The target was D-alanine--poly(phosphoribitol) ligase subunit 2 from Gammaproteobacteria.

Target sequence: MENKIIEIISRVSKKKSEDILNNMSEKELWDSFAHLELILSLEEEFDLMLDPEEIAEMRTPLKVIEVIKDKI

Starting antibody Fv, with heavy (HC) and light (LC) chains each numbered sequentially: VH: EVQLVESGGGLVQPGGSLRLSCAASGFTLSTYVMHWVRQAPGKGLEWVGWILSSKGMGDYADSVKGRFTISADTSKNTAYLQMNSLRAEDTAVYYCARYEDAIAYWGQGTLVTVSS VL: DIQMTQSPSSLSASVGDRVTITCRASQDISDHLAWYQQKPGKAPKLLIYSADILQSGVPSRFSGSGSGTDFTLTISSLQPEDFATYYCQQSDSVPVTFGQGTKVEIK

Nothing was measured: all structures were computed, and every statement about binding was inferred from them.

The first trial changed LC S to G at position 30 and H to N at position 32, both in CDR-L1, and was predicted to be harmful. In the starting design, S30 had only grazed target E28, whereas H32 had hydrogen-bonded to the E28 backbone and rested against target loop residues E28, W30 and D31. The variant could not be placed reliably, leaving its contacts unknown. The starting design remained the current lead, changing only when a trial improved on it.

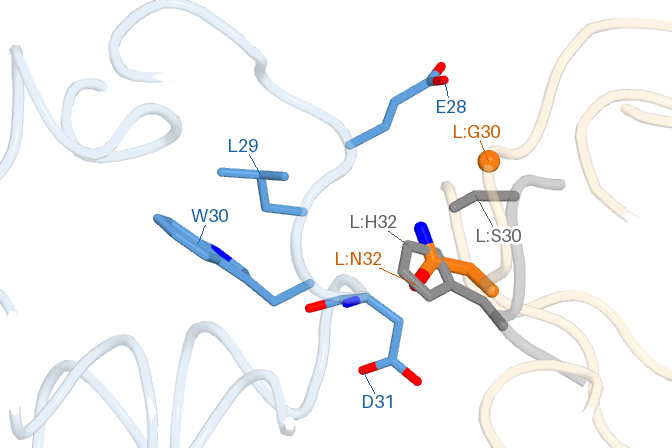
LC H32N and S30G near target E28, W30 and D31, with old side chains in gray, new ones in orange and target residues in blue. These views use one predicted model apiece and draw its polar contacts as dashes; the discussion ignores those that don't recur across predictions.

Mutating LC S to Q at position 30 alone was also predicted to be harmful. The longer amide reached the backbone of target E28, but LC H32 lost its hydrogen bond and packing there, and HC Y99 lost its packing with target A34. The new bond may not have repaid these shifts.

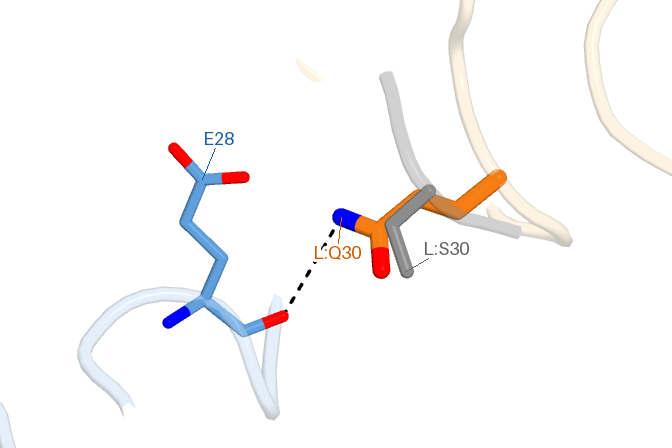
LC S30Q beside target E28.

HC D to E at position 101, in CDR-H3, was predicted to be harmful. D101 had formed a salt bridge with target K14 while lying near the like-charged target E37. Glutamate kept the bridge, added packing with K14 and no longer sat close to E37, so the contacts did not explain the result.

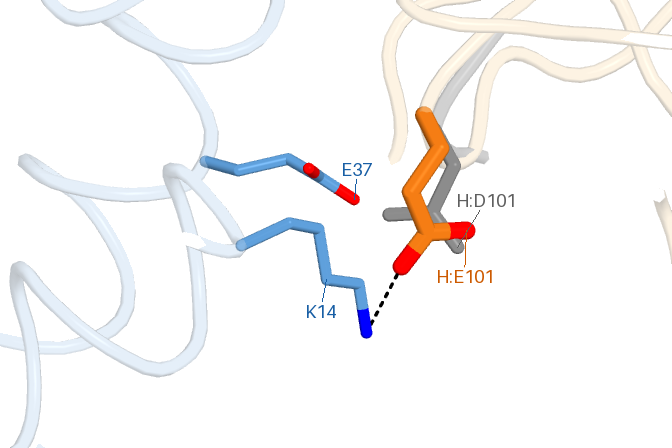
HC D101E with target K14 and E37.

The next trial combined HC Y to H at position 99 with D to K at position 101, a pair predicted to be harmful. Y99 had hydrogen-bonded to target D31 and the A34 backbone and leaned on F33, A34 and E37; histidine retained only F33. K101 gained a backbone hydrogen bond to target E37 but put a positive charge beside target K14, a plausible penalty. LC S50 picked up a bond to K14, while LC H32 let go of target E28.

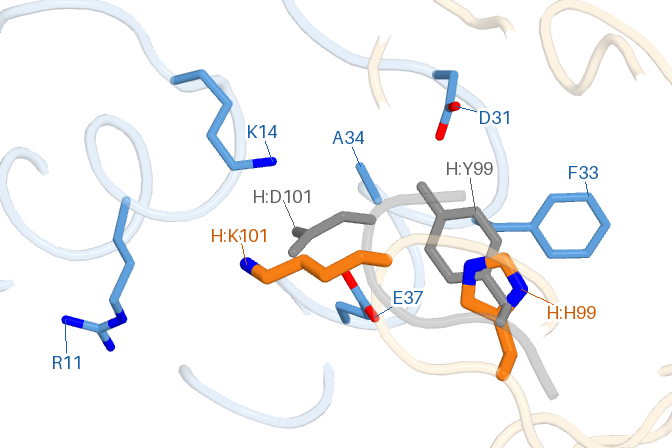
HC Y99H and D101K with target K14, D31, F33, A34 and E37.

HC K to L at position 55, together with LC D to G at position 31, was predicted to be harmful. In CDR-H2, K55 had lain against target L40 and E43, forming a salt bridge with E43 and a hydrogen bond to the target L50 backbone. Leucine offered only nonpolar contact with target I39 and L40. Glycine, meanwhile, removed the LC D31 salt bridge to target K15. Either lost charge pair could have contributed.

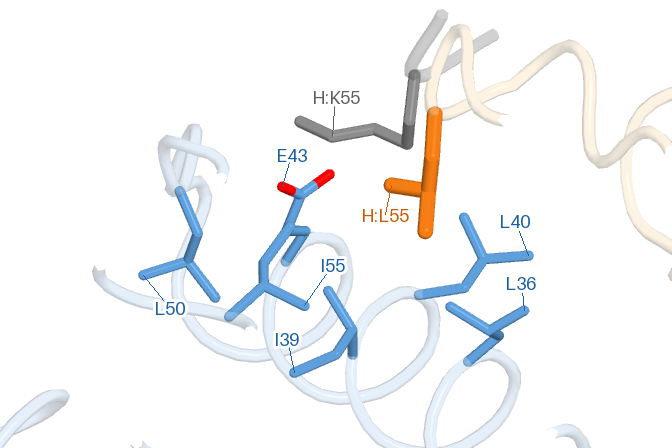
HC K55L near target I39, L40, E43 and L50.

A strongly harmful effect was predicted for HC L to Y at position 52 with LC V to S at position 94. L52 had nestled against L36 and L40 on a target helix, and V94, in CDR-L3, had just brushed target S32 and F33. No reliable complex emerged. Tyrosine may have been too bulky for the leucine patch, though its effect was not isolated.

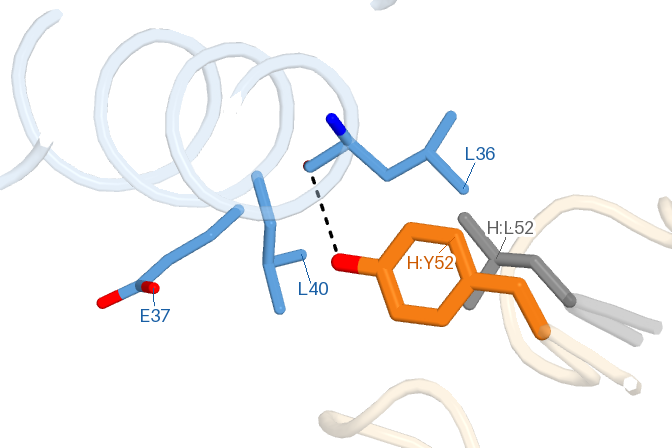
HC L52Y near target L36, E37 and L40.

HC H to K at position 35 and LC H to Y at position 32 were together predicted to be very harmful. HC H35, in CDR-H1, had contacted the ring of target F33, and LC H32 had held the target loop from E28 to D31. The variant's position was uncertain, so a charge beside F33 and a larger ring against the loop remained only possible causes.

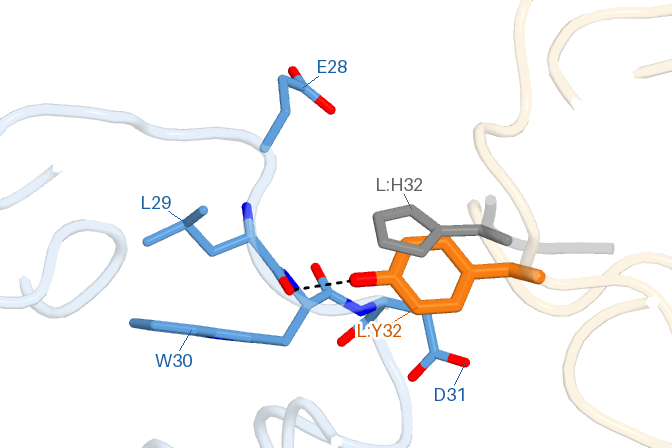
LC H32Y near target E28, L29, W30 and D31.

Two HC mutations, L to G at position 52 and Y to G at position 99, were predicted to be severely harmful, and again gave no dependable placement. Glycine removed side chains that had covered target L36 and L40 on one hand, and F33, A34 and E37 on the other, presumably leaving too little to grip the helix.

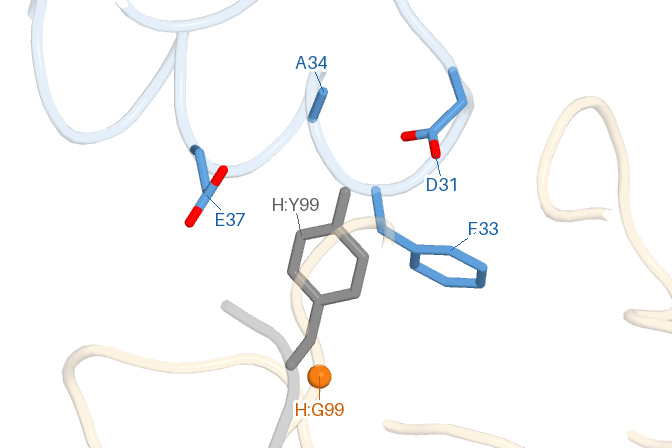
HC Y99G, laid onto the earlier design's pose, with target D31, F33, A34 and E37.

HC Y to H at position 99, this time with LC S to T at position 30, was predicted to be harmless, making about no difference. H99 again kept only target F33, T30 made no steady contact, and LC H32 lost its hold on target E28. These losses were evidently tolerable, which pointed toward K101 as the likelier problem in the earlier H99 pair. Neither mutation was kept.

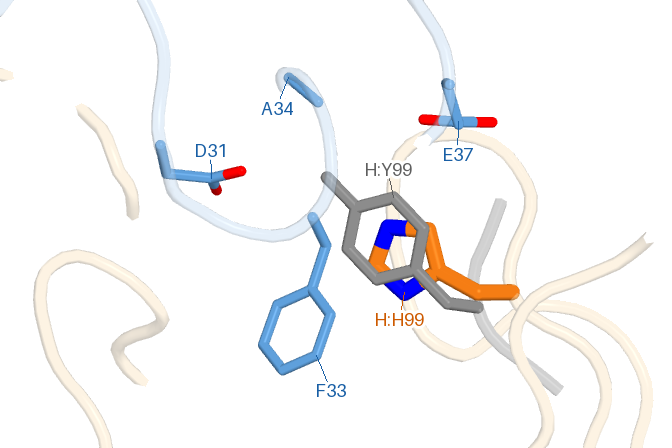
HC Y99H with target D31, F33, A34 and E37.

The combination of HC W to Y at position 50 and LC D to L at position 92 was predicted to be helpful. In CDR-H2, tyrosine covered target F33 and L36 as tryptophan had. In CDR-L3, leucine replaced a negative charge near target E28 with packing against it, keeping the backbone hydrogen bond to target S32. LC V94 also settled against F33, although LC D28 now lay near the like-charged E28. Less repulsion at position 92 and a closer fit around F33 may both have mattered. Both mutations entered the current lead.

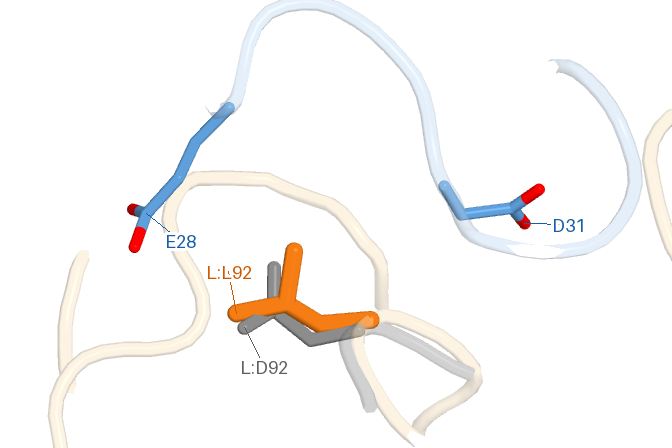
LC D92L near target E28 and D31.

HC T to S at position 31 with LC H to N at position 32 was predicted to be highly harmful. HC position 31 only skimmed target L40 with either residue. N32 hydrogen-bonded to the backbones of target E28 and D31 and touched D31, but lacked the histidine's contact with target W30. An extra hydrogen bond apparently could not replace that ring-to-ring packing, although the serine's share was unknown.

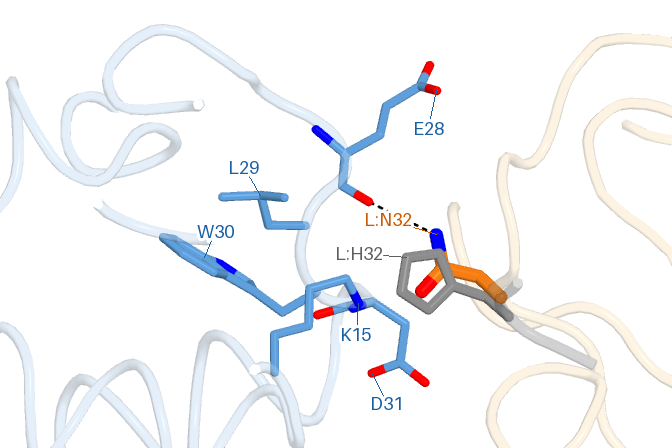
LC H32N with target E28, W30 and D31.

Changing HC D to P at position 101 and LC S to I at position 30 was likewise predicted to be very harmful. Proline gave up the salt bridge and scarcely reached target K14, which paired with HC E100 instead, while isoleucine gained packing with target E28. Proline may have strained CDR-H3 or left K14 less well served, but the two mutations could not be separated.

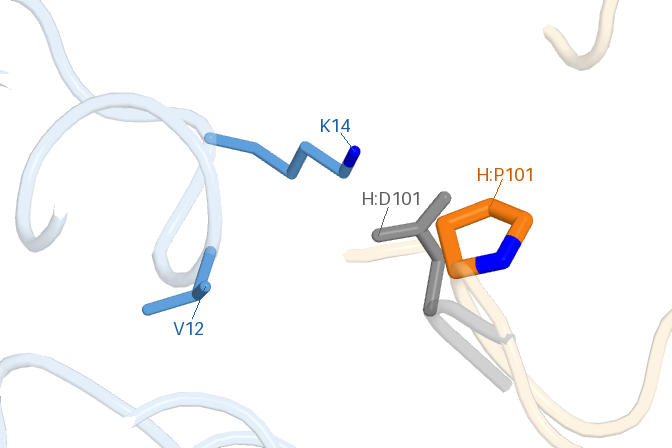
HC D101P near target V12 and K14.

LC S to P at position 91, in CDR-L3, was predicted to be helpful. Proline lost the serine's hydrogen bond to target D31 but preserved the packing with D31 and F33 and the backbone-to-backbone bond with target S32. Neighbouring LC L92 gained its own backbone-to-backbone bond to S32, suggesting that the rigid ring held the loop in a suitable shape. P91 joined the current lead.

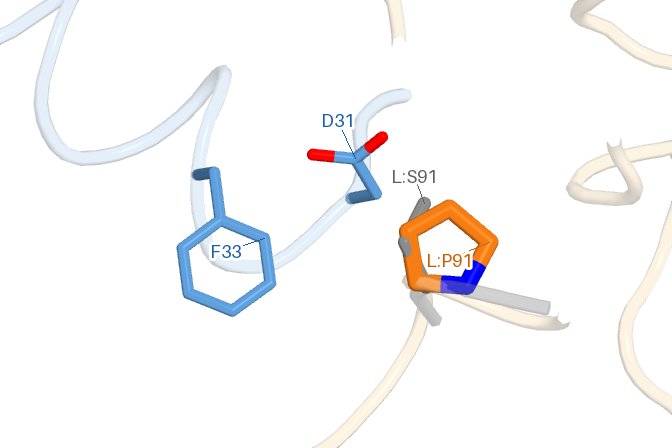
LC S91P with target D31 and F33.

Reverting HC Y to W at position 50 was predicted to be harmful. Both rings contacted target F33 and L36, but with tryptophan LC V94 no longer met F33. This single change supported tyrosine in its own right, perhaps because the smaller ring let both chains close around F33.

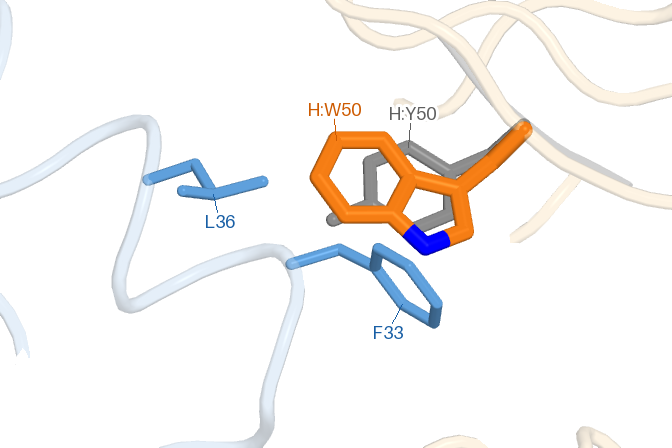
HC Y50W with target F33 and L36.

For HC K to Y at position 55, the predicted effect was strongly harmful. Tyrosine still lay against target L40 and E43 and hydrogen-bonded to E43, but the salt bridge and the bond to the target L50 backbone disappeared. As with leucine earlier, a neutral side chain seemed a poor substitute for lysine's charged tip.

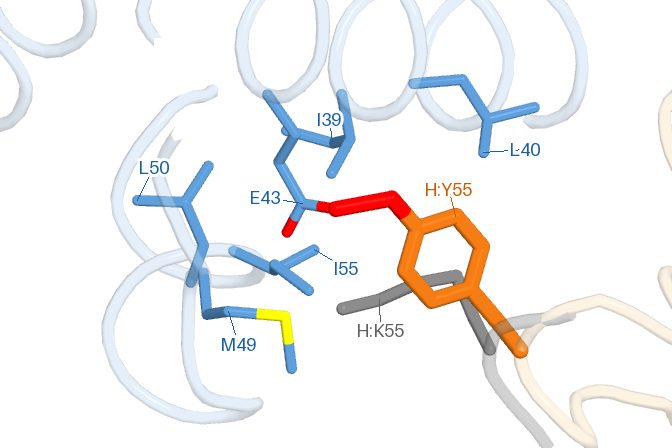
HC K55Y near target L40, E43 and L50.

HC D to N at position 101, paired with LC S to Q at position 30, was predicted to be helpful. Asparagine exchanged the salt bridge to target K14 for a hydrogen bond, so a charge was not required there. Glutamine hydrogen-bonded to target E26 and lay along E28, while LC H32 kept its bond to the E28 backbone. Q30 had been unfavorable alone in the starting design, so its value may have depended on the intervening mutations, or N101 may have supplied the gain. Both were carried into the current lead.

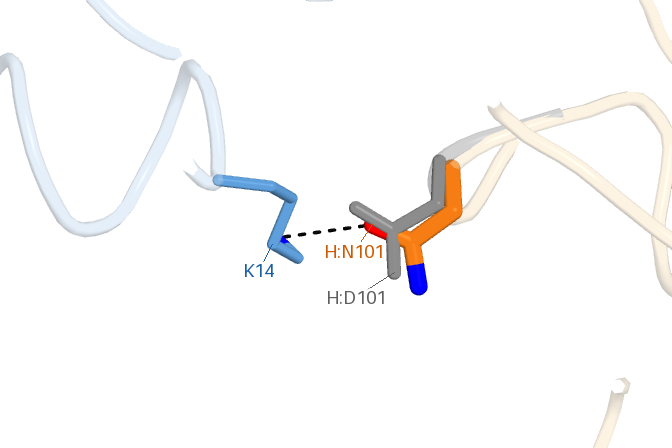
HC D101N beside target K14.

HC L to M at position 52 with Y to G at position 99 was predicted to be severely harmful, and no trustworthy complex was obtained. Methionine could in principle have served target L36 and L40, but glycine could replace none of the tyrosine's contacts with target D31, F33 and E37. The missing ring was the likelier cause, though neither mutation was tested alone.

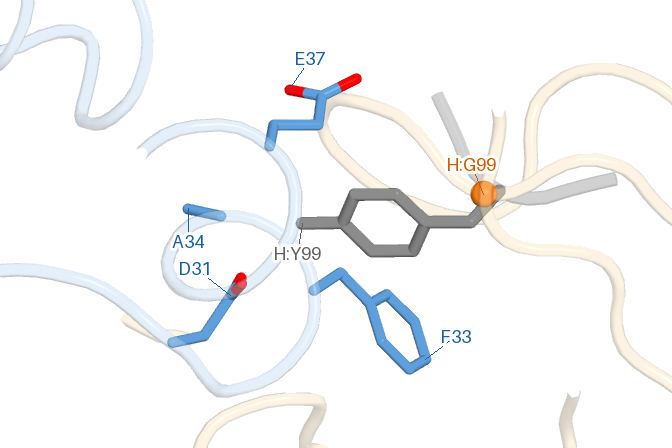
HC Y99G with target D31, F33, A34 and E37.

On its own, LC H to V at position 32 was predicted to be highly harmful. Valine touched target D31 but lost both the W30 packing and the bond to the E28 backbone. LC Q30 switched from target E26 to that backbone, and LC V94 came away from target F33. The histidine thus appeared to organize its neighbours as well as making its own contacts.

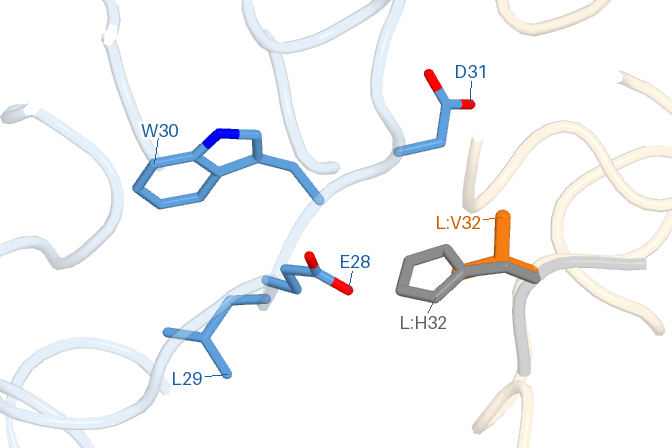
LC H32V with target E28, W30 and D31.

The best design overall carried HC W to Y at position 50 and D to N at position 101, with LC S to Q at position 30, S to P at position 91 and D to L at position 92. It was predicted to bind far better than the starting design, with a confidently modelled interface.

Final sequence: VH: EVQLVESGGGLVQPGGSLRLSCAASGFTLSTYVMHWVRQAPGKGLEWVGYILSSKGMGDYADSVKGRFTISADTSKNTAYLQMNSLRAEDTAVYYCARYENAIAYWGQGTLVTVSS VL: DIQMTQSPSSLSASVGDRVTITCRASQDIQDHLAWYQQKPGKAPKLLIYSADILQSGVPSRFSGSGSGTDFTLTISSLQPEDFATYYCQQPLSVPVTFGQGTKVEIK

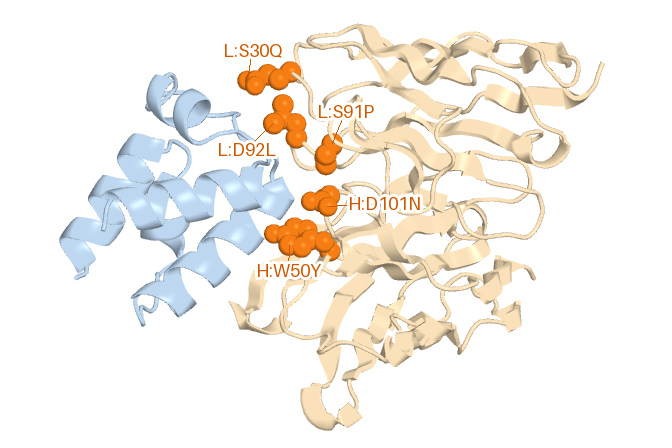
The whole final complex, with the target in pale blue, the binder in pale orange and side chains that differ from the start as orange spheres.

The predictions favored a snug, largely nonpolar enclosure of the target's helical face. HC V33, H35, Y50 and Y99 and LC P91, V94 and V96 surrounded target F33, while HC L52 and M57 extended the cover over target L36, L40 and I55. Tyrosine was preferred to tryptophan at HC 50, and a ring appeared useful at HC 99, where histidine was tolerated but both glycine-containing variants fared badly.

Around this core, the models favored lysine at HC 55 for target E43 and the L50 backbone, and histidine at LC 32 for target W30 and the E28 backbone. They also favored rigid proline at LC 91 and an uncharged leucine at LC 92, whose backbones paired with target S32. The best design met target K14 with a short polar side chain at HC 101, K15 with LC D31, and E26 with LC Q30, although none of these contributions was isolated in it. The predictions argued against like charges beside target K14 or E28, glutamate or proline at HC 101, stripping side chains from the helical face, and replacing HC K55 or LC H32, even with residues that offered new hydrogen bonds.